# Side-chain changes in a minibinder against a Lachnoanaerobaculum antitoxin

An arginine set among hydrophobic side chains marked the middle of the largely helical site examined here. It belonged to the target, a ribbon-helix-helix domain protein annotated as the antitoxin component of a Lachnoanaerobaculum toxin-antitoxin system. All structures and effects described here came from computation, and none from experiment.

Target sequence: MNLEGIPKKLHKHVDNLRDQGIYITDEEVKDVYMYCLRKMEVAKVEKPEQYIELLYPDELRHYIIRHGINASTILRKMEESVCA

Starting minibinder, 94 residues: SKKKRKAMKDLKKLMKAKRKFLKDPDKQAAKLARKIKIMAQNVVKNHAKNLSPIQLTLAKQATKAGQIAELVSKIMPASSKKRRKIRKKIFGNQ

Backbone model:
């Protein structure tokens, strides 16, 4: 798994989700991060790294909720864990 | 028939509640996600015979969506008032 380019301070949120059985790909993690960066560029935020650290968990949560209907990936992993 | 009308009414209620929940997930707690999960489970349980395959699939997908939302809301609590204000300033009303 490769989270290159994503600050280490944000990795804990991904690790916590995966440890709890919520499967999210490195590509999805990166997509949410790039979304946050793009929005902060548009808003011309002066210290984007502070706002990313604050807001990234919320945006990650929103992504999972909105796209958790692509549920075969996330729920399939959870179902495998229960049945194993 | 009365059974098919009831099934459609309950499915429409479920889909409306799901859309409302997804519009503003910042405020949503695990309790509301659990309510969506339970509502969807009841539509599947009570109305499977009176829904089309597509309609039943929508209810089953709403069950899975509620399960995921409940779990993630327990792991990652809803945003604080401070974070919501900052998010609105940066991302606008989404």
């Amino acid at each position: 798994m490769n989270l290159e380019g994503i600050p280490k301070k944000l990795h804990k949120h991904v690790d916590n989700l995966r440890d709890q059985g919520i499967y999210i790909t490195d590509e999805e993690v990166k997509d949410v991060y790039m979304y946050c960066l793009r929005k902060m560029e548009v808003a011309k935020v002066e210290k984007p790294e502070q706002y990313i650290e604050l807001l990234y968990p919320d945006e990650l949560r929103h992504y999972i909720i909105r796209h958790g209907i692509n549920a075969s990936t996330i729920l399939r992993k959870m179902e495998e864990s229960v049945c194993a | 028939s009365k059974k098919k009308r009831k099934a459609m009414k309950d499915l429409k209620k479920l889909m409306k509640a799901k859309r409302k929940f997804l519009k503003d997930p910042d405020k949503q707690a695990a309790k509301l996600a659990r309510k969506i999960k339970i509502m969807a489970q009841n539509v599947v349980k009570n109305h499977a015979k009176n829904l089309s395959p597509i309609q039943l699939t929508l209810a089953k997908q709403a069950t899975k969506a509620g399960q995921i939302a409940e779990l993630v809301s327990k792991i990652m609590p809803a945003s604080s008032k401070k974070r919501r204000k900052i998010r609105k300033k940066i991302f606008g009303n989404q």

Each mutant was made from, and compared with, the best design up to that point, called the template.

## The end of helix 3

The first mutant carried L71W. Binder Leu71, in helix 3, had rested against Ile22 in a target loop. Once L71W was introduced, the predicted interaction weakened. No reliable bound arrangement emerged, so the tryptophan's contacts were unknown; its indole ring may have been too bulky for this position.

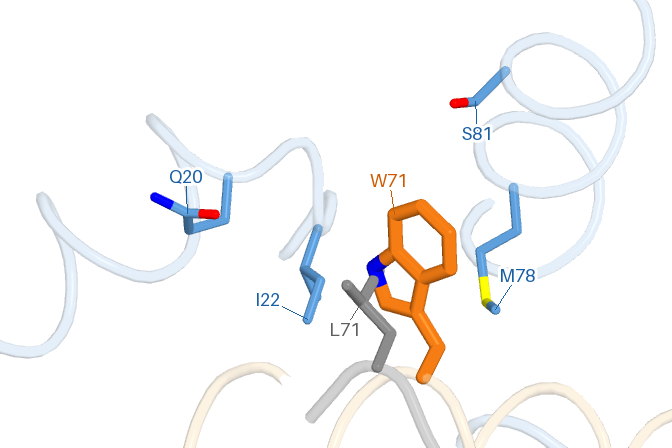
L71W near target Gln20 and Ile22, with the old side chain in gray, the new one in orange and target residues in blue. Only one of the repeated predictions is pictured each time, with dashes for its possible hydrogen bonds; the text counts only contacts that most of the models share.

One turn further along, I75Y replaced a binder isoleucine that touched target Gln20. With I75Y in place, the target was predicted to be engaged less well than by the template. The complex again could not be modelled with confidence. A compact aliphatic group possibly suited this spot better than a long ring with a polar tip.

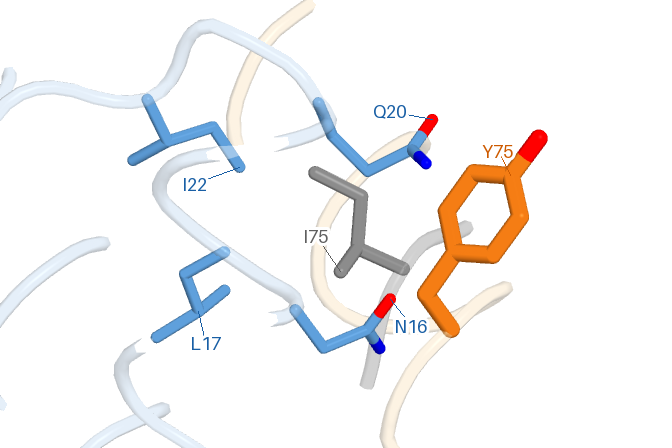
I75Y beside target Asn16, Leu17, Gln20 and Ile22.

## The interface loops and flanking helices

D26N removed the charge from Asp26, a residue in the loop after binder helix 1 that lay against target His62 and hydrogen-bonded to it. The D26N variant was predicted to engage the target about as strongly as the template did. The asparagine turned to target Asp58 and bonded to its backbone, so one polar contact seemed to have substituted for another.

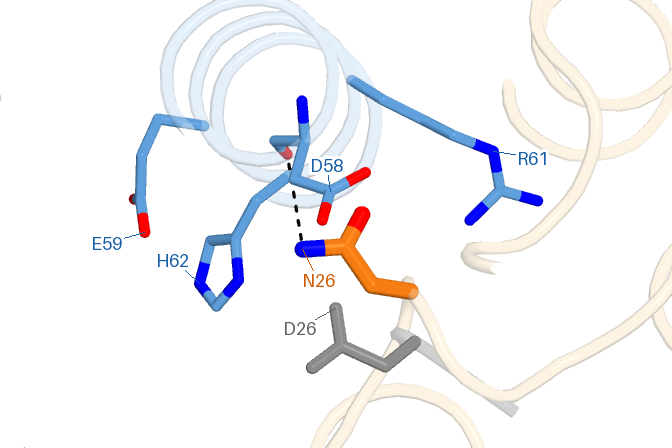
D26N with target Asp58, Glu59, Arg61 and His62.

In binder helix 4, I90L altered a residue nestled among target Met40, Val45 and Tyr51. With I90L, the binder was expected to bind about as tightly. Leucine kept Val45 and Tyr51 but let go of Met40, which suggested that this hydrophobic patch accepted either branching pattern.

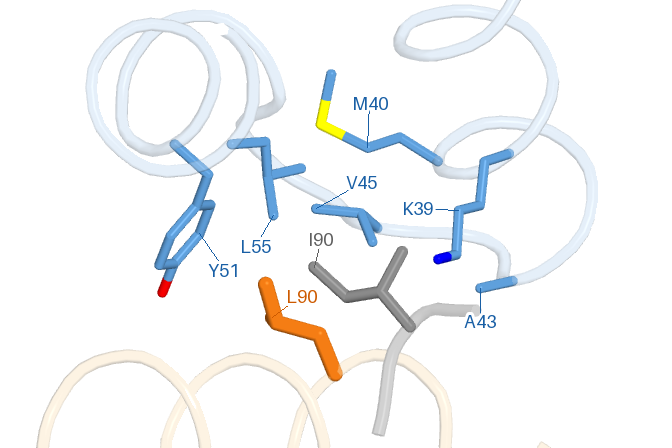
I90L among target Met40, Val45, Tyr51 and their neighbors.

K18V shortened binder Lys18, which reached from helix 1 to target Ile69. As a result of K18V, predicted affinity was essentially neither gained nor lost. Valine touched target Leu75 instead, and binder Met8, Leu11 and Leu14 picked up contacts with target Met78 or Val82. Binder Val72 lost target Ile64, however, and the gains and losses may have cancelled.

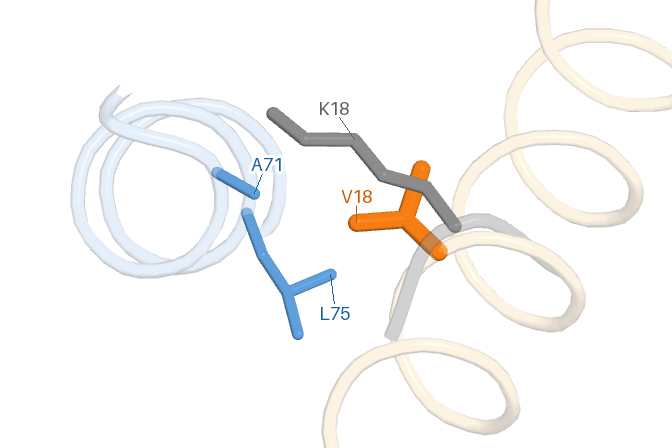
K18V near target Ala71 and Leu75, with the old binder laid onto the new pose.

P25V changed a binder loop proline that touched target His62 and Arg66 and hydrogen-bonded through its backbone to target Arg61, the central arginine. This change yielded a binder predicted to be roughly equivalent to the template. Valine preserved the backbone bond and the His62 contact while trading Arg66 for target Ile65, so the proline ring appeared dispensable.

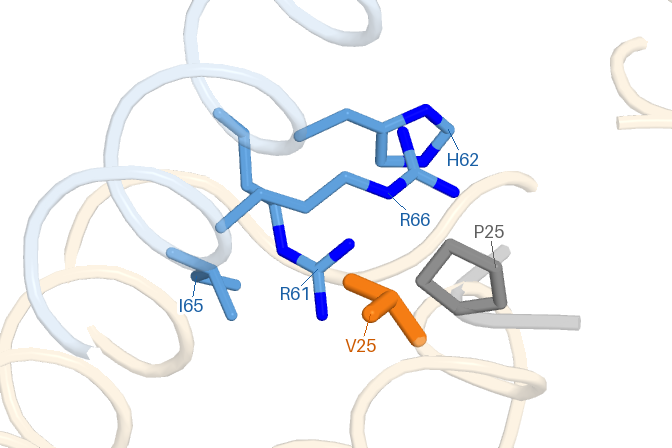
P25V with target Arg61, His62, Ile65 and Arg66.

M76V lay in the loop after binder helix 3, where Met76 fitted among target Leu17, Pro57, Leu60 and Arg61 and made its own backbone bond to Arg61. Once M76V was introduced, the modelled interaction persisted almost unaltered. Valine kept Pro57 and Arg61, including the bond, but fell short of both leucines. New contacts from binder Leu11 and Met15 to the target's C-terminal end may have compensated.

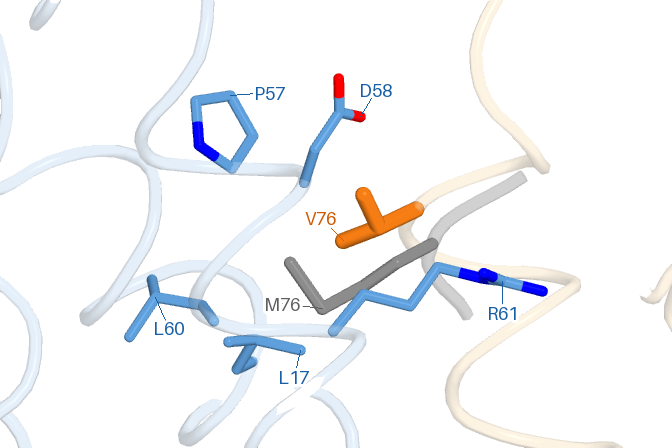
M76V facing target Leu17, Pro57, Leu60 and Arg61.

Next door, I75K put a charge in place of the binder isoleucine touching target Gln20. With I75K in place, predicted engagement was poorer than with the template, and no dependable pose was found. Lysine, like tyrosine, was longer than isoleucine and polar at its end, so both results were consistent with a preference for a compact nonpolar residue.

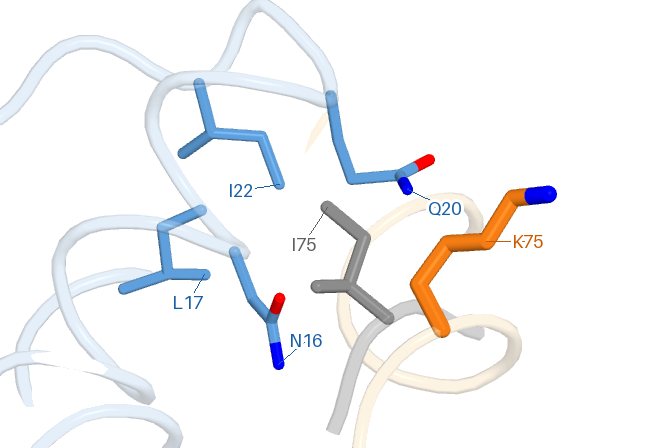
I75K beside target Asn16, Leu17, Gln20 and Ile22.

## Helix 1 and the loop at position 76

K18M and F21L were made together in binder helix 1, where Lys18 had touched target Ile69 and Phe21 target Ile65. This variant was predicted to engage the target more strongly than the template did, and it became the new template.

The binder shifted on the target. Met18 lay against target Ile74, Leu75 and Met78, and Leu21 retained Ile65. Binder Met8, Leu11 and Met15 gained target Val82, Met78 and Leu75, respectively. The backbone bonds from binder Gln28 and Met76 to target Arg61 were lost, as was the bond from binder Ser79 to target Asp58. Broader hydrophobic packing probably outweighed those losses, although neither change could be credited alone. Since K18V had been neutral, removing the lysine's charge was unlikely to be the whole explanation.

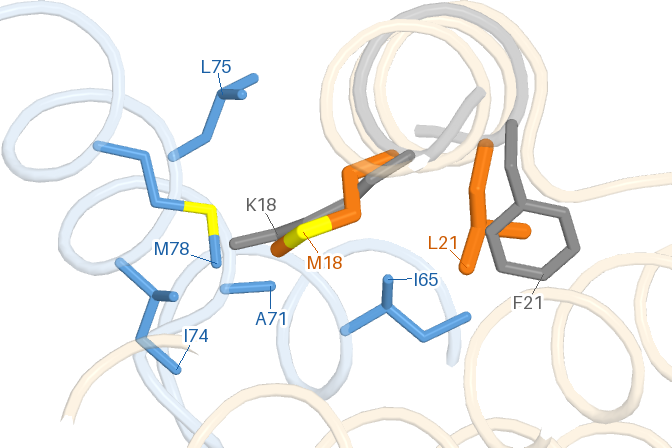
K18M and F21L with target Ile65, Ile74, Leu75 and Met78, the old binder laid onto the new pose.

M76F placed a ring at the binder position where methionine still contacted target Leu17, Pro57, Leu60 and Arg61. With M76F, the binder was expected to bind far more tightly, and the change was carried forward.

Phenylalanine kept all those neighbors, added target His13 and recovered the backbone bond to Arg61. Binder Pro77 also gained a backbone bond to Arg61, and binder Ser79 regained target Asp58, although the bond from binder Asp26 to target His62 was among the contacts lost. The broad, rigid ring likely filled the pocket more fully than methionine or valine, and may have steadied the loop around it.

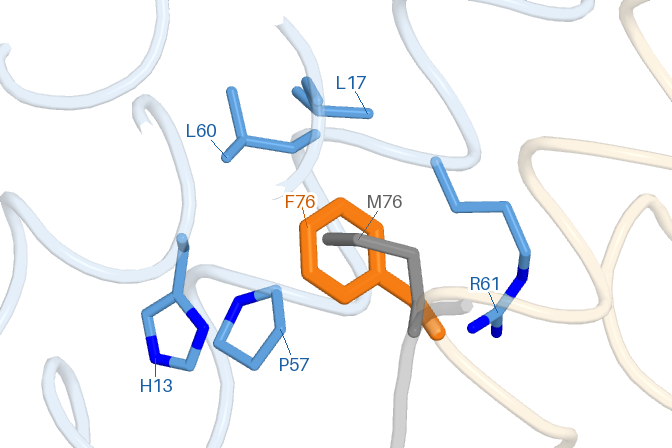
M76F among target His13, Leu17, Pro57, Leu60 and Arg61.

## Helices 3 and 4

The next mutant combined A65L and R83N. Binder Ala65, in helix 3, had touched target Ile69. Binder Arg83, in helix 4, had lain along target Leu54 and Leu55 and formed a salt bridge with Asp58. As a result of the two changes, predicted affinity was lost relative to the template, which was retained. Leu65 kept Ile69 and added target Ala71, but Asn83 held only Leu54. Loss of the salt bridge was a plausible cause, though the changes were not tested separately.

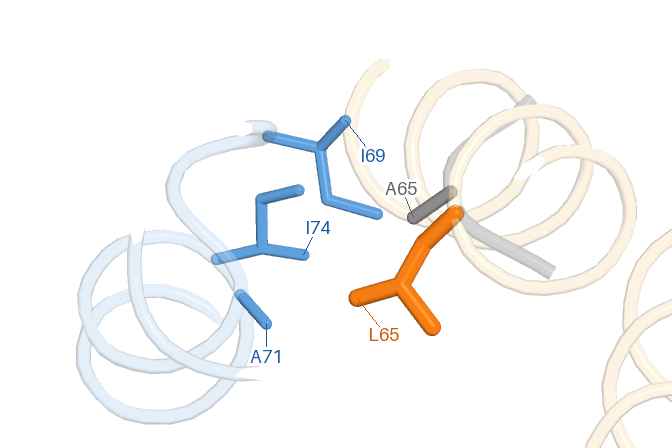
A65L near target Ile69, Ala71 and Ile74.

A69M was paired with F76E. Binder Ala69 had contacted target Ile65, while binder Phe76 occupied the pocket around target Leu17 and Leu60. Together these changes yielded a far looser binder in the prediction. Met69 kept Ile65 and also reached target Ile69. Glu76 hydrogen-bonded to target His13 and touched Arg61, but gave up Leu17, Pro57, Leu60 and the backbone bond. A carboxylate was probably a poor occupant of this largely nonpolar pocket, although a cost from A69M could not be excluded.

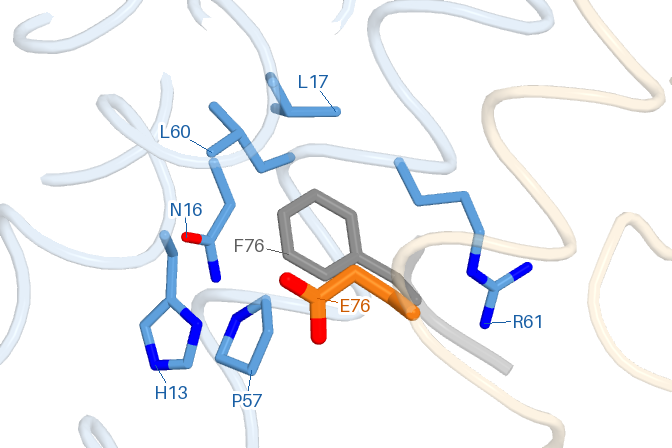
F76E with target His13, Leu17, Pro57, Leu60 and Arg61.

S73N enlarged a serine in binder helix 3 that only grazed target Arg61 and Ile65. Once S73N was introduced, the computed interaction weakened. Asparagine did hydrogen-bond to Arg61, but binder Pro77 lost its backbone bond to that residue. Binder Lys23 likewise lost its backbone bond to target Arg66, and binder Val72 lost target Ile65. The larger side chain seemed to have won its bond by unsettling the surrounding fit.

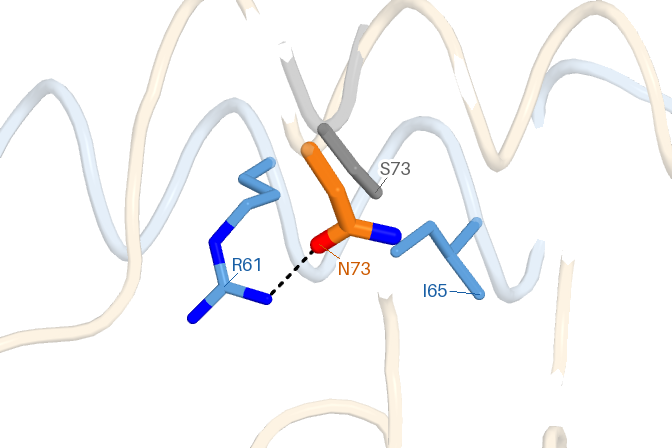
S73N beside target Arg61 and Ile65.

I86V and R87Y were introduced together in binder helix 4. Ile86 had rested on target Tyr51, and Arg87 had touched target Leu55 and paired with Glu59. With both in place, the target was predicted to be engaged far less well than by the template. No trustworthy complex was obtained. Tyrosine could not have kept the salt bridge, and valine offered less surface to Tyr51, so either may have contributed.

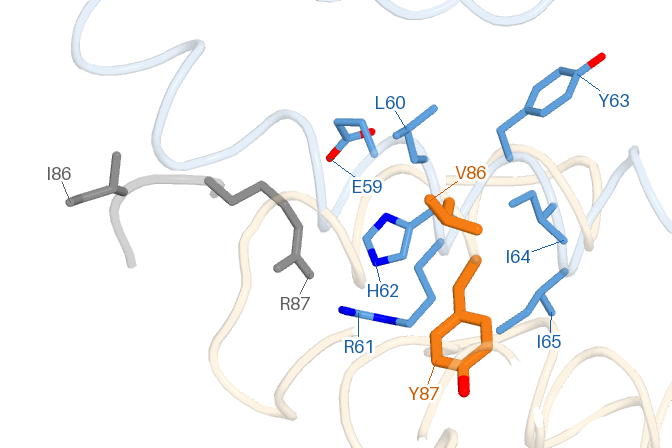
R87Y and I86V, with the variant laid onto the earlier design's pose and target Glu59 through Ile65 drawn.

## Around target Arg61 and His62

A29P changed an alanine in binder helix 2 that had no consistent contact with the target. The A29P variant was predicted to engage the target more strongly than the template did, and replaced it. The proline only brushed target Arg61, but binder Asp26 recovered its bond to target His62 and binder Leu71 gained target Gln20. Direct contact explained little. Proline restricts the backbone, and it may have helped hold the preceding loop in a suitable shape.

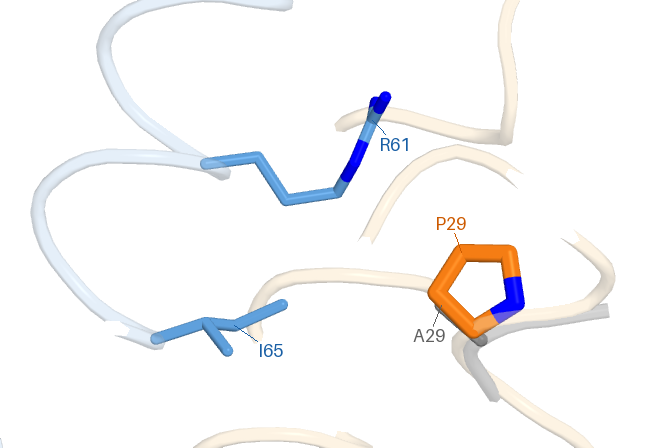
A29P near target Arg61 and Ile65.

R87F replaced binder Arg87, which lay against target Leu55 and His62 and formed the salt bridge with Glu59. With R87F, the binder was expected to bind far less tightly, and its placement on the target became uncertain. This single change showed that replacing the arginine could be costly by itself. Both aromatic replacements lacked its positive charge and flexibility, which pointed to the Glu59 pairing as a likely anchor.

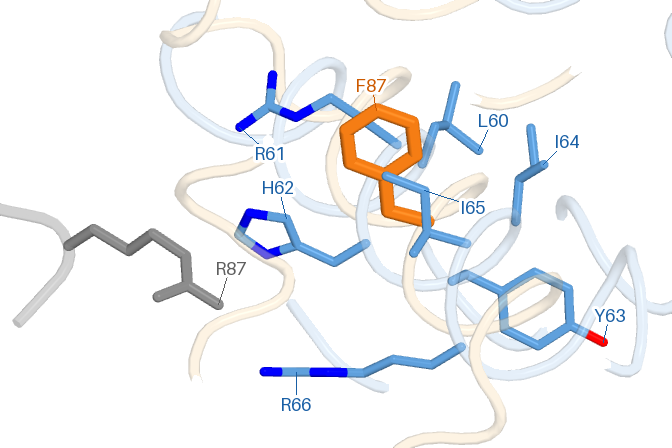
R87F, with the variant laid onto the earlier design's pose and target Leu60 through Arg66 drawn.

D26E lengthened binder Asp26, which formed a salt bridge with target Arg61 and a hydrogen bond with His62 while sitting near the like charge of target Asp58. As a result of D26E, predicted affinity fell. Glutamate kept the His62 bond but lost the salt bridge and pressed against Asp58, and binder Val72 lost target Ile65. Uncharged asparagine had approached Asp58 without penalty in an earlier template, so repulsion between the carboxylates was a plausible cause.

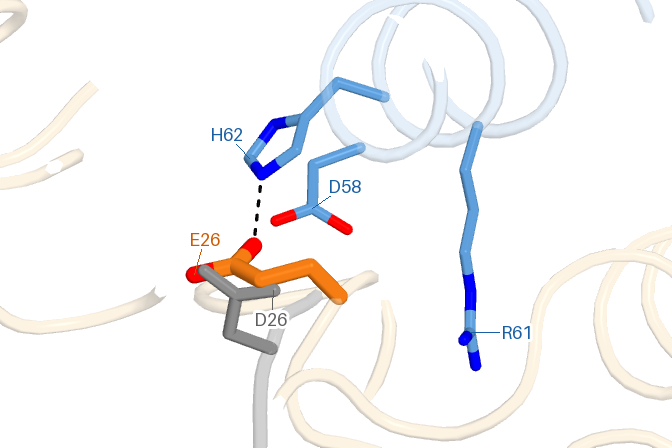
D26E with target Asp58, Arg61 and His62.

## The complete interface

The best design carried K18M, F21L, A29P and M76F. It was predicted to bind far better than the starting minibinder, and its interface was modelled with confidence.

Final sequence: SKKKRKAMKDLKKLMKAMRKLLKDPDKQPAKLARKIKIMAQNVVKNHAKNLSPIQLTLAKQATKAGQIAELVSKIFPASSKKRRKIRKKIFGNQ

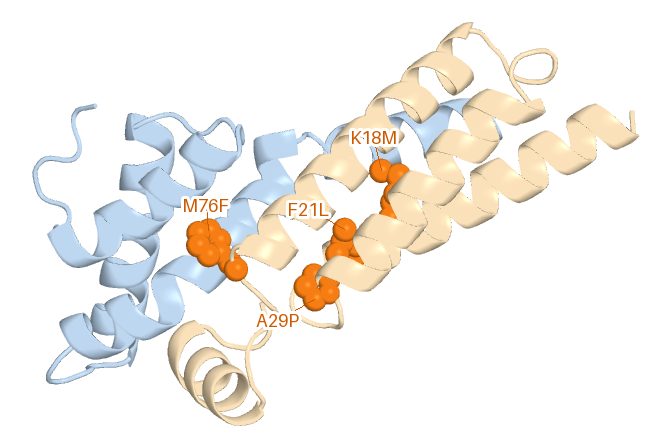
The whole final complex, with the target in pale blue, the binder in pale orange and side chains that differ from the start as orange spheres.

The predictions favored a large nonpolar ring at binder position 76, filling the pocket of target His13, Leu17, Pro57 and Leu60. Beside it, target Arg61 was held by the backbone of binder Pro25, Phe76 and Pro77 and by the side chain of Asp26. Proline was preferred to alanine at binder position 29. In helix 1, Met18 and Leu21 were favored as a pair, within a hydrophobic face covering target Ile65, Ile74, Leu75, Met78 and Val82. In helix 4, the predictions supported Arg87 opposite target Glu59 and, less certainly, Arg83 opposite target Asp58. Binder position 90 accepted isoleucine or leucine, and position 25 proline or valine.

The changes to avoid, on the same computed evidence, were aromatic rings at binder position 87, tryptophan at 71, long polar-tipped side chains at 75, asparagine in place of the small Ser73, and glutamate at 26 and probably at 76.